Mutating a minibinder against a gamma-glutamylcyclotransferase family protein

Target, from Plakobranchidae (possibly one domain of the protein): MTAAVTHLAFMYGTLKTTEANHKVLFSRDPAGVTFVGEGQTVDLYPLVVTTPFNIPFLLHKENAGKKIQGEIYQVSEATLRLLDEFEGHPDFYERRKVKAELLTDAALEPLGEGAKPVDVWLYCLPRFKKSLLDLPYLSIYRGDGVVAPEYKTYQPDVDGRLDKYLHEL

Starting binder, 68 residues: MSVVDKLDQALKERNFKEIARLLAEVEKSGDKIKFAFHKRMYLSPGAIENLTPENQKKYDEVYDKFMQ

Here is the predicted structure of the unmutated complex.
């Protein structure tokens, strides 16, 4: 009997429960994905929303911004590879092992004091224009427009030039 | 017409065969950042809503091809 290698992944953006891309987590190996609980990063990061799609970007600039709230999942190696493909690791986002605090268990019951931080994979944007640092910093992303502009499905006749936004990042 | 213009038109038309062909073209170019960005934008399930069952099947085939 051999335990499969698994990872903890921290989801802060469109992959969270109720967000537009959540189903991606389960698309490769659904049996290998387990919600662990809500959490937050130990360190600070700038979490900003930009592009015409109002996409959240977590910028790799430590000790700036806020502690980021999100969801922690235990994922199989197969699912981690899918997430790397989906996020474009390492060419676009880069995942880094960071400390996160669990705030709840999987039943969303608050955890008591004394819970130690855990190591999680966090997808960060490592190369970006400094102007992104002038955008409002969030502690939590919601795609429904409550805490940031509403996430928009792609609308080619409005946007037209996705390459433009890559160059601006 | 640029590759981006062609991808935008193909998405508007729900022409997933053309999206796959164009993404393969970008992949062959060797520009890994551009490939990763366009793949994420044009194959993101959250950005492609309200597909007919036929189009959903075509989308799933293209998604599975590129999300290995």

The site included target helix residues K23, V24, E85–E87, L162, D163 and L166, and loop residues N21, R28, D91, F92, Y154 and P156. In the starting model, binder helix 3 set F37 against target F92, L162 and L166, while binder K39 and R40 paired with target E85 and E87. The binder's helix 1, the loop after helix 3 and the tail made further contacts.

All structures and outcomes here, whether gains, losses or ties, are computational predictions rather than measurements. Each variant was built on and compared with the baseline, the best design up to then.

1. The first variant combined R40->D, P45->K and A47->F. Binder R40 had lain against target F86 and paired with E87, P45 had rested on target K23 and V24, and A47 had grazed target Y151 and T153. It scored below the baseline, with no reliable binding mode. An aspartate facing target E87 may have been repelled, though the mutations were not separated.

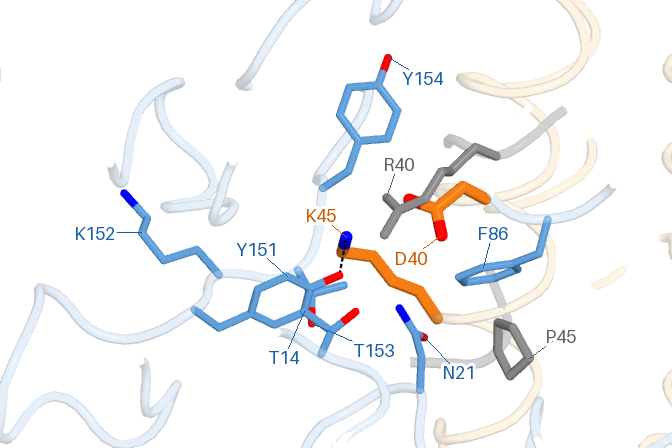
P45->K and R40->D near target N21, F86 and Y151–Y154, with old side chains gray, new ones orange and target residues blue. The close-ups each come from a single predicted structure, whose polar contacts are dashed; some don't hold up in repeat predictions, and the text doesn't count them.

2. D5->G came with K34->T. Binder D5 had formed a salt bridge with target R161, and K34 had brushed target D163 and L166. The calculation favored the pair, which became the baseline. Both new residues made only faint contact, but binder R14 gained a salt bridge to target D157, and D8 moved from target Y154 and P156 to R161. Helix 1 may have settled differently.

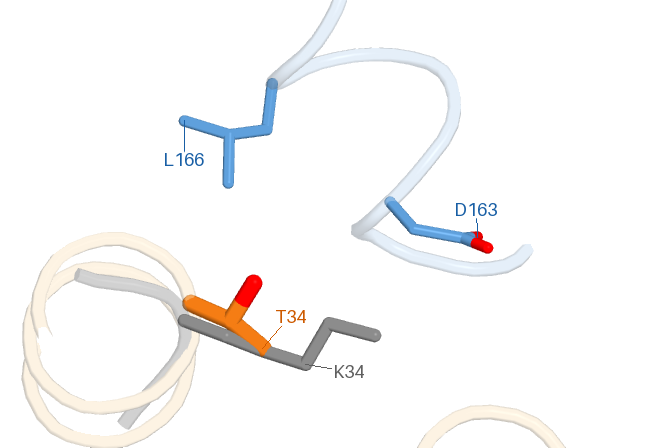
K34->T beside target D163 and L166.

3. Next came A20->E, at a position without lasting target contact, and F37->I, replacing the ring against target F92, L162 and L166. Predicted affinity was far lower, and the complex could not be modelled confidently. A shorter, branched side chain plausibly filled that hydrophobic patch poorly.

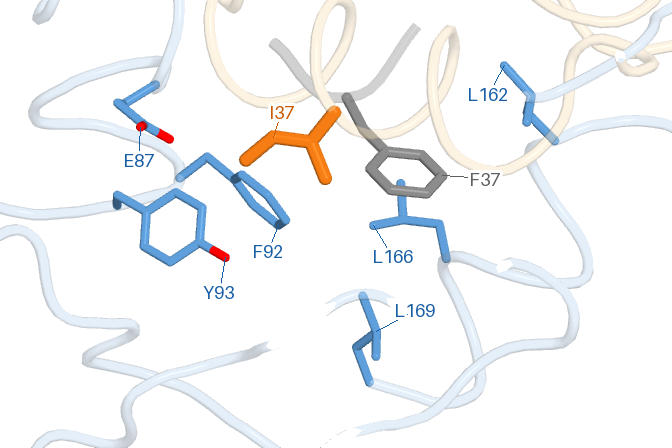
F37->I near target F92, L162 and L166, with the variant overlaid on the earlier pose.

4. S44->G was paired with Q68->N. Binder S44 had lightly touched target N21 and F86, while Q68 had a backbone hydrogen bond with target R28. This scored far below the baseline and gave no dependable pose, so the contacts offered no explanation.

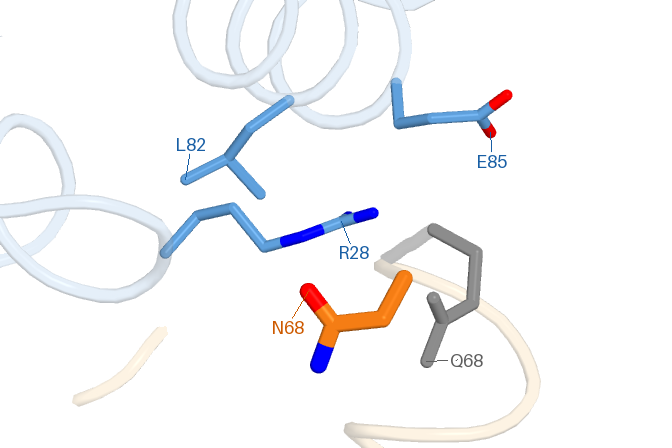
Q68->N near target R28, L82 and E85, with the variant overlaid on the earlier pose.

5. F37->I returned to the hydrophobic patch, now with Y59->H at a helix 4 position lacking steady contact. The calculation disfavored it. Binder I37 still reached target F92 and L166 but missed L162, and binder I33 lost target L166. That suggested isoleucine covered too little of the patch, although Y59->H could have contributed.

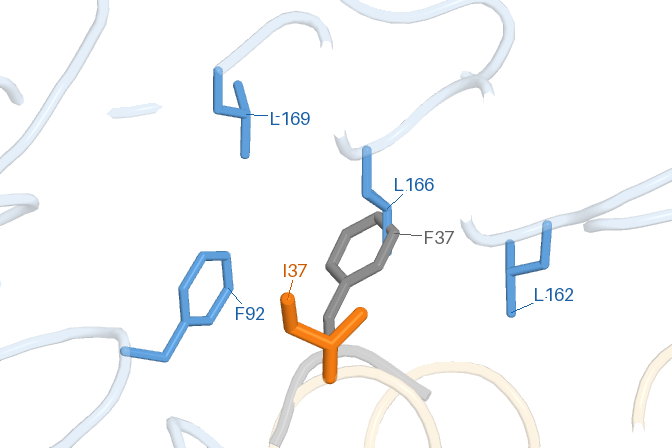
F37->I among target F92, L162, L166 and L169.

6. This variant carried S44->T and E49->I. The serine had skimmed target N21 and F86, and the glutamate had leaned on target Q155. Predicted affinity fell sharply, and the binder's placement was uncertain. Branching next to the backbone may have suited this loop poorly.

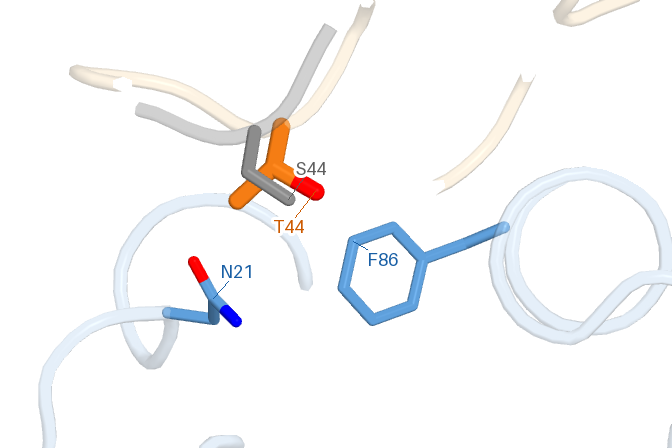
S44->T beside target N21 and F86.

7. In helix 1, G5->W replaced a glycine just within reach of target R161, and K12->H replaced a lysine lying against target P156. The pair was strongly disfavored by the calculation, with no trustworthy complex. Crowding by tryptophan was one possible cause.

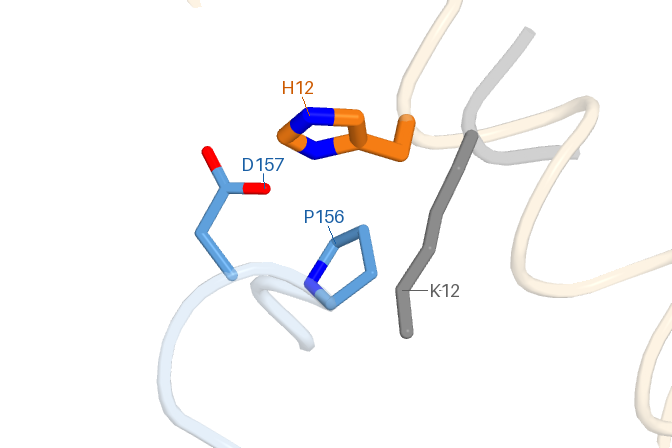
K12->H beside target P156 and D157.

8. G5->D, restoring the aspartate near target R161, joined S44->G and Q68->N. Binder S44 had grazed target N21 and F86, and Q68 had hydrogen-bonded to target R28. The variant scored below the baseline. Binder D5 regained its salt bridge, but G44 held no steady contact and N68 only grazed target S27 and R28, without the hydrogen bond. Binder P45 also lost target K23. These losses may have outweighed the recovered charge pair.

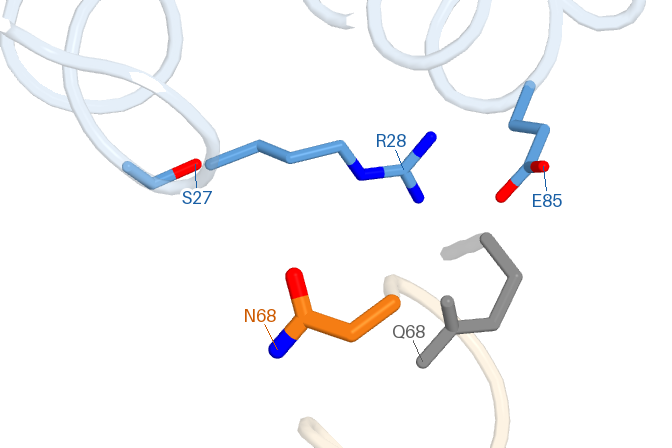
Q68->N near target S27, R28 and E85.

9. F37->I and S44->T were then combined, changing the ring on target F92, L162 and L166 and the serine near target N21 and F86. Predicted affinity was much lower, and no convincing pose emerged. Both mutations had already appeared in disfavored variants, so either could have been responsible.

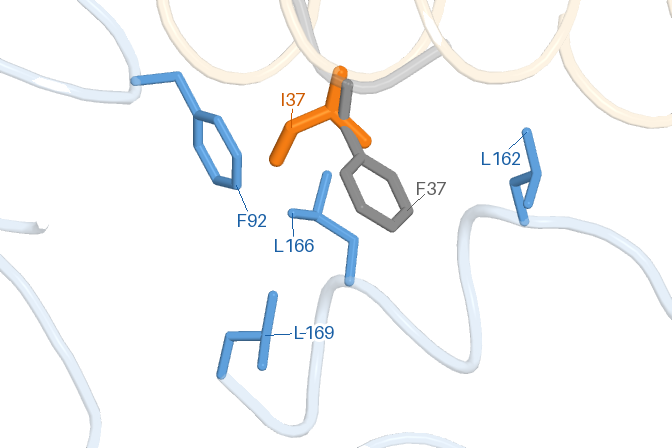
F37->I near target F92, L162 and L166, with the variant overlaid on the earlier pose.

10. S44->N and P45->F altered neighboring loop positions. Binder S44 had made slight contact with target N21 and F86, and P45 had nestled against target N21, K23 and V24. The result scored well below the baseline, without a credible docked structure. The loop may have needed proline's compact, rigid shape.

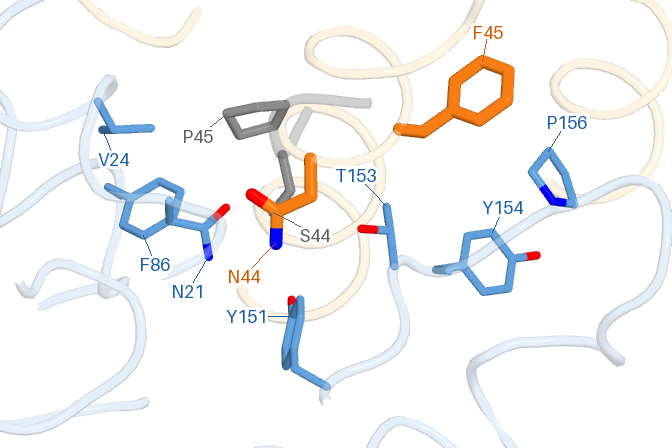
P45->F and S44->N near target N21, V24 and F86, with the variant overlaid on the earlier pose.

11. E49->N changed the residue resting on target Q155, and F66->Y changed one that brushed target E85. Predicted affinity was lower. Binder N49 only just reached target T153, and Y66 kept no steady contact. Binder K39 lost its salt bridge to target E85, and G46 its backbone hydrogen bond to target Q155, so the cost seemed to spread beyond the mutated positions.

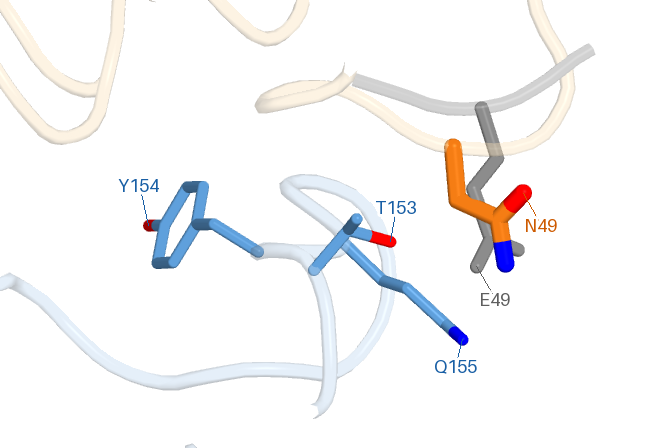
E49->N near target T153, Y154 and Q155, with the old binder overlaid on the new pose.

12. V4->F and H38->L addressed the same area: binder V4 had contacted target D163, and H38 both L162 and D163. The calculation strongly disfavored them and left the pose unresolved. A large ring at position 4 may have been awkward, but its effect was not isolated.

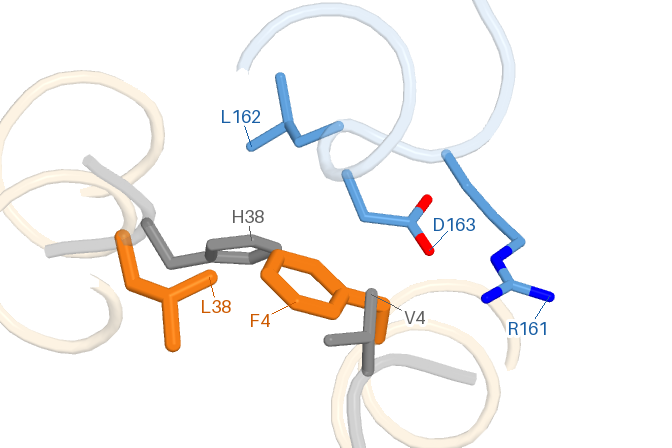
V4->F and H38->L near target R161, L162 and D163.

13. V4->F, again at the contact with target D163, was tried with R14->K, at the salt bridge to target D157. This scored below the baseline. Binder F4 reached no partner beyond D163, K14 lost the salt bridge, and S2 lost a hydrogen bond to target R161. Lysine kept the charge but perhaps lacked arginine's reach.

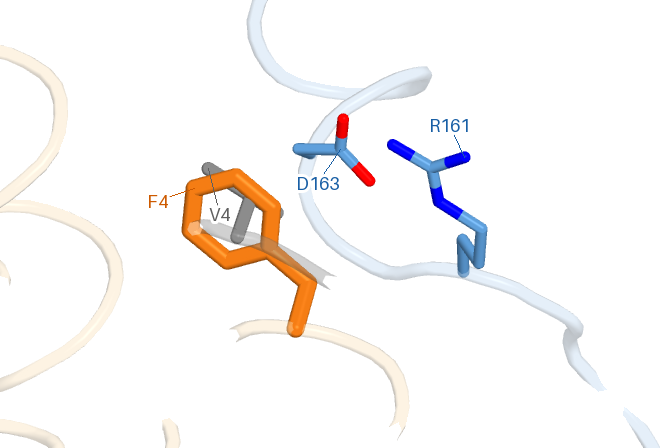
V4->F beside target R161 and D163.

14. F37->L and P45->G replaced the binder's ring on target F92, L162 and L166 and its proline on target N21, K23 and V24. Predicted affinity dropped a long way, and the modelled arrangement was unreliable. Both mutations removed nonpolar surface, and glycine probably loosened the loop too.

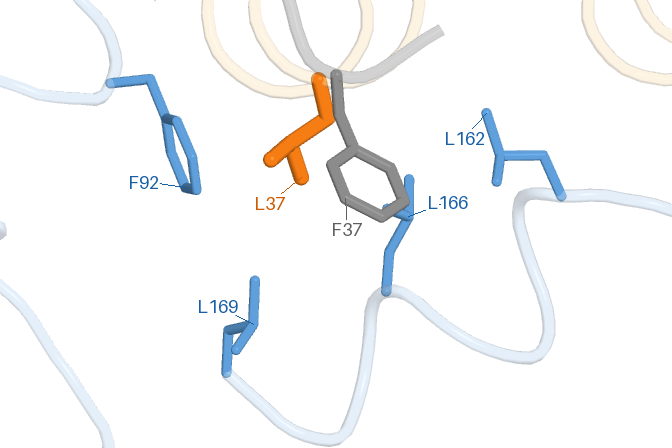
F37->L among target F92, L162, L166 and L169.

15. R40->V, A47->I and E49->A came together. Binder R40 had engaged target F86 and E87, A47 had skirted target T153–P156, and E49 had touched target Q155. The variant scored far below the baseline and could not be placed with confidence. Valine could not pair with target E87, a plausible part of the loss.

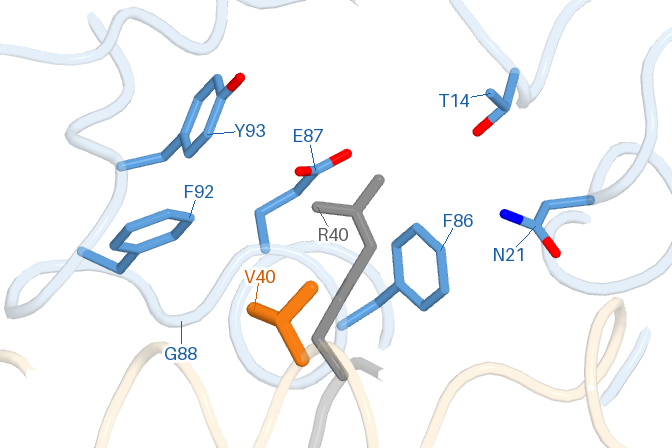
R40->V near target F86, E87 and F92.

16. F16->Y, H38->L and Q68->N were combined. Binder F16 had no persistent target contact, H38 had met target L162 and D163, and Q68 had hydrogen-bonded to target R28. The calculation heavily disfavored the set, yielding no secure pose. Every variant with Q68->N had now fallen short, casting suspicion on it without isolating it.

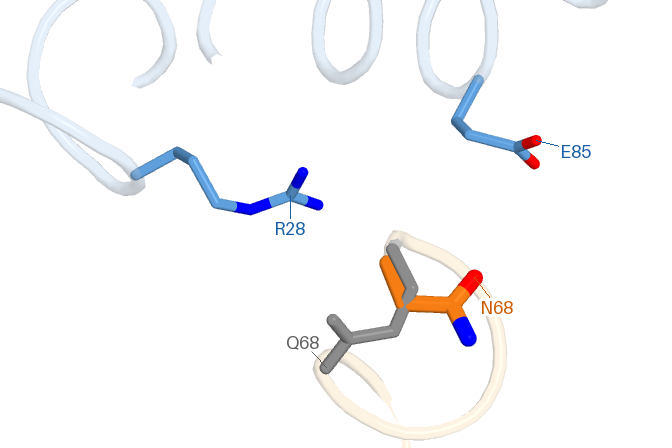
Q68->N near target R28 and E85.

17. G5->D, at the glancing contact with target R161, was paired with A20->E, which lay off the interface. Predicted affinity was higher, and this became the baseline. Binder D5 paired with target R161 again, and G46 gained a backbone hydrogen bond to target N21, although binder R14 lost target D157. E20 made no lasting contact. The restored bridge may have helped, but it had not been enough in variant 8.

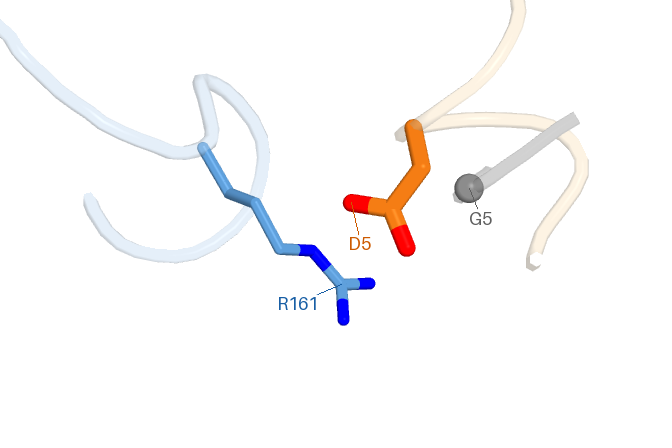
G5->D beside target R161.

18. L7->F, H38->L and S44->G were made together. Binder L7 had no regular target contact, H38 had lain against target D163, and S44 now hydrogen-bonded to target N21. The variant scored far above the baseline and replaced it. F7 and L38 made no steady contact, and G44 merely brushed target V24 and F86. The pose shifted instead: binder V4 and D5 engaged target Y154, binder D31 hydrogen-bonded to target H167, and binder F37 left target F92. The mutations may have reshaped the binder indirectly. H38->L and S44->G had both appeared in disfavored variants, so their effects probably depended on context.

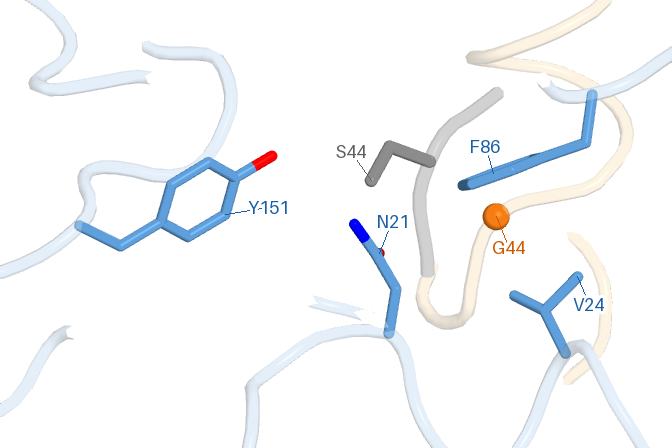
S44->G near target N21, V24, F86 and Y151.

Variant 18 was the best overall, with a confidently modelled interface and predicted affinity far above the start. It carried L7->F, A20->E, K34->T, H38->L and S44->G, with position 5 back to aspartate.

Final binder: MSVVDKFDQALKERNFKEIERLLAEVEKSGDKITFAFLKRMYLGPGAIENLTPENQKKYDEVYDKFMQ

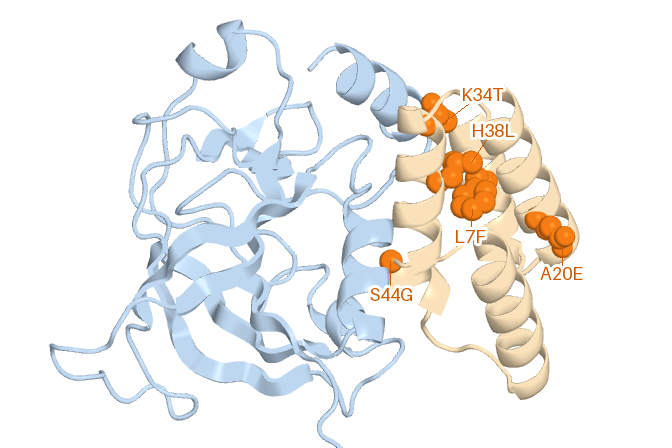
The final complex, with the target pale blue, the binder pale orange and side chains differing from the start as orange spheres.

The predictions favored a hydrophobic helix 3 face bordered by complementary charges. In the final model, binder F37 covered target L162 and L166, I33 met target F92, L166 and H167, and L43 met target L82, E85 and F86. Positive binder residues K32, K39 and R40 paired with target D91, E85 and E87, while acidic E49 and D60 paired with target K23 and R28. Binder V4, D5, D8 and M41 gathered around target Y154, P45 rested on target N21 and V24, and Q68 made backbone hydrogen bonds with target R81 and E85.

The calculations disfavored variants that shrank binder F37, replaced R40, P45 or E49, shortened Q68, put a large ring at position 4 or 5, or put threonine or asparagine at 44. All of these came with other mutations, so the predictions supported them as cautions rather than individual rules.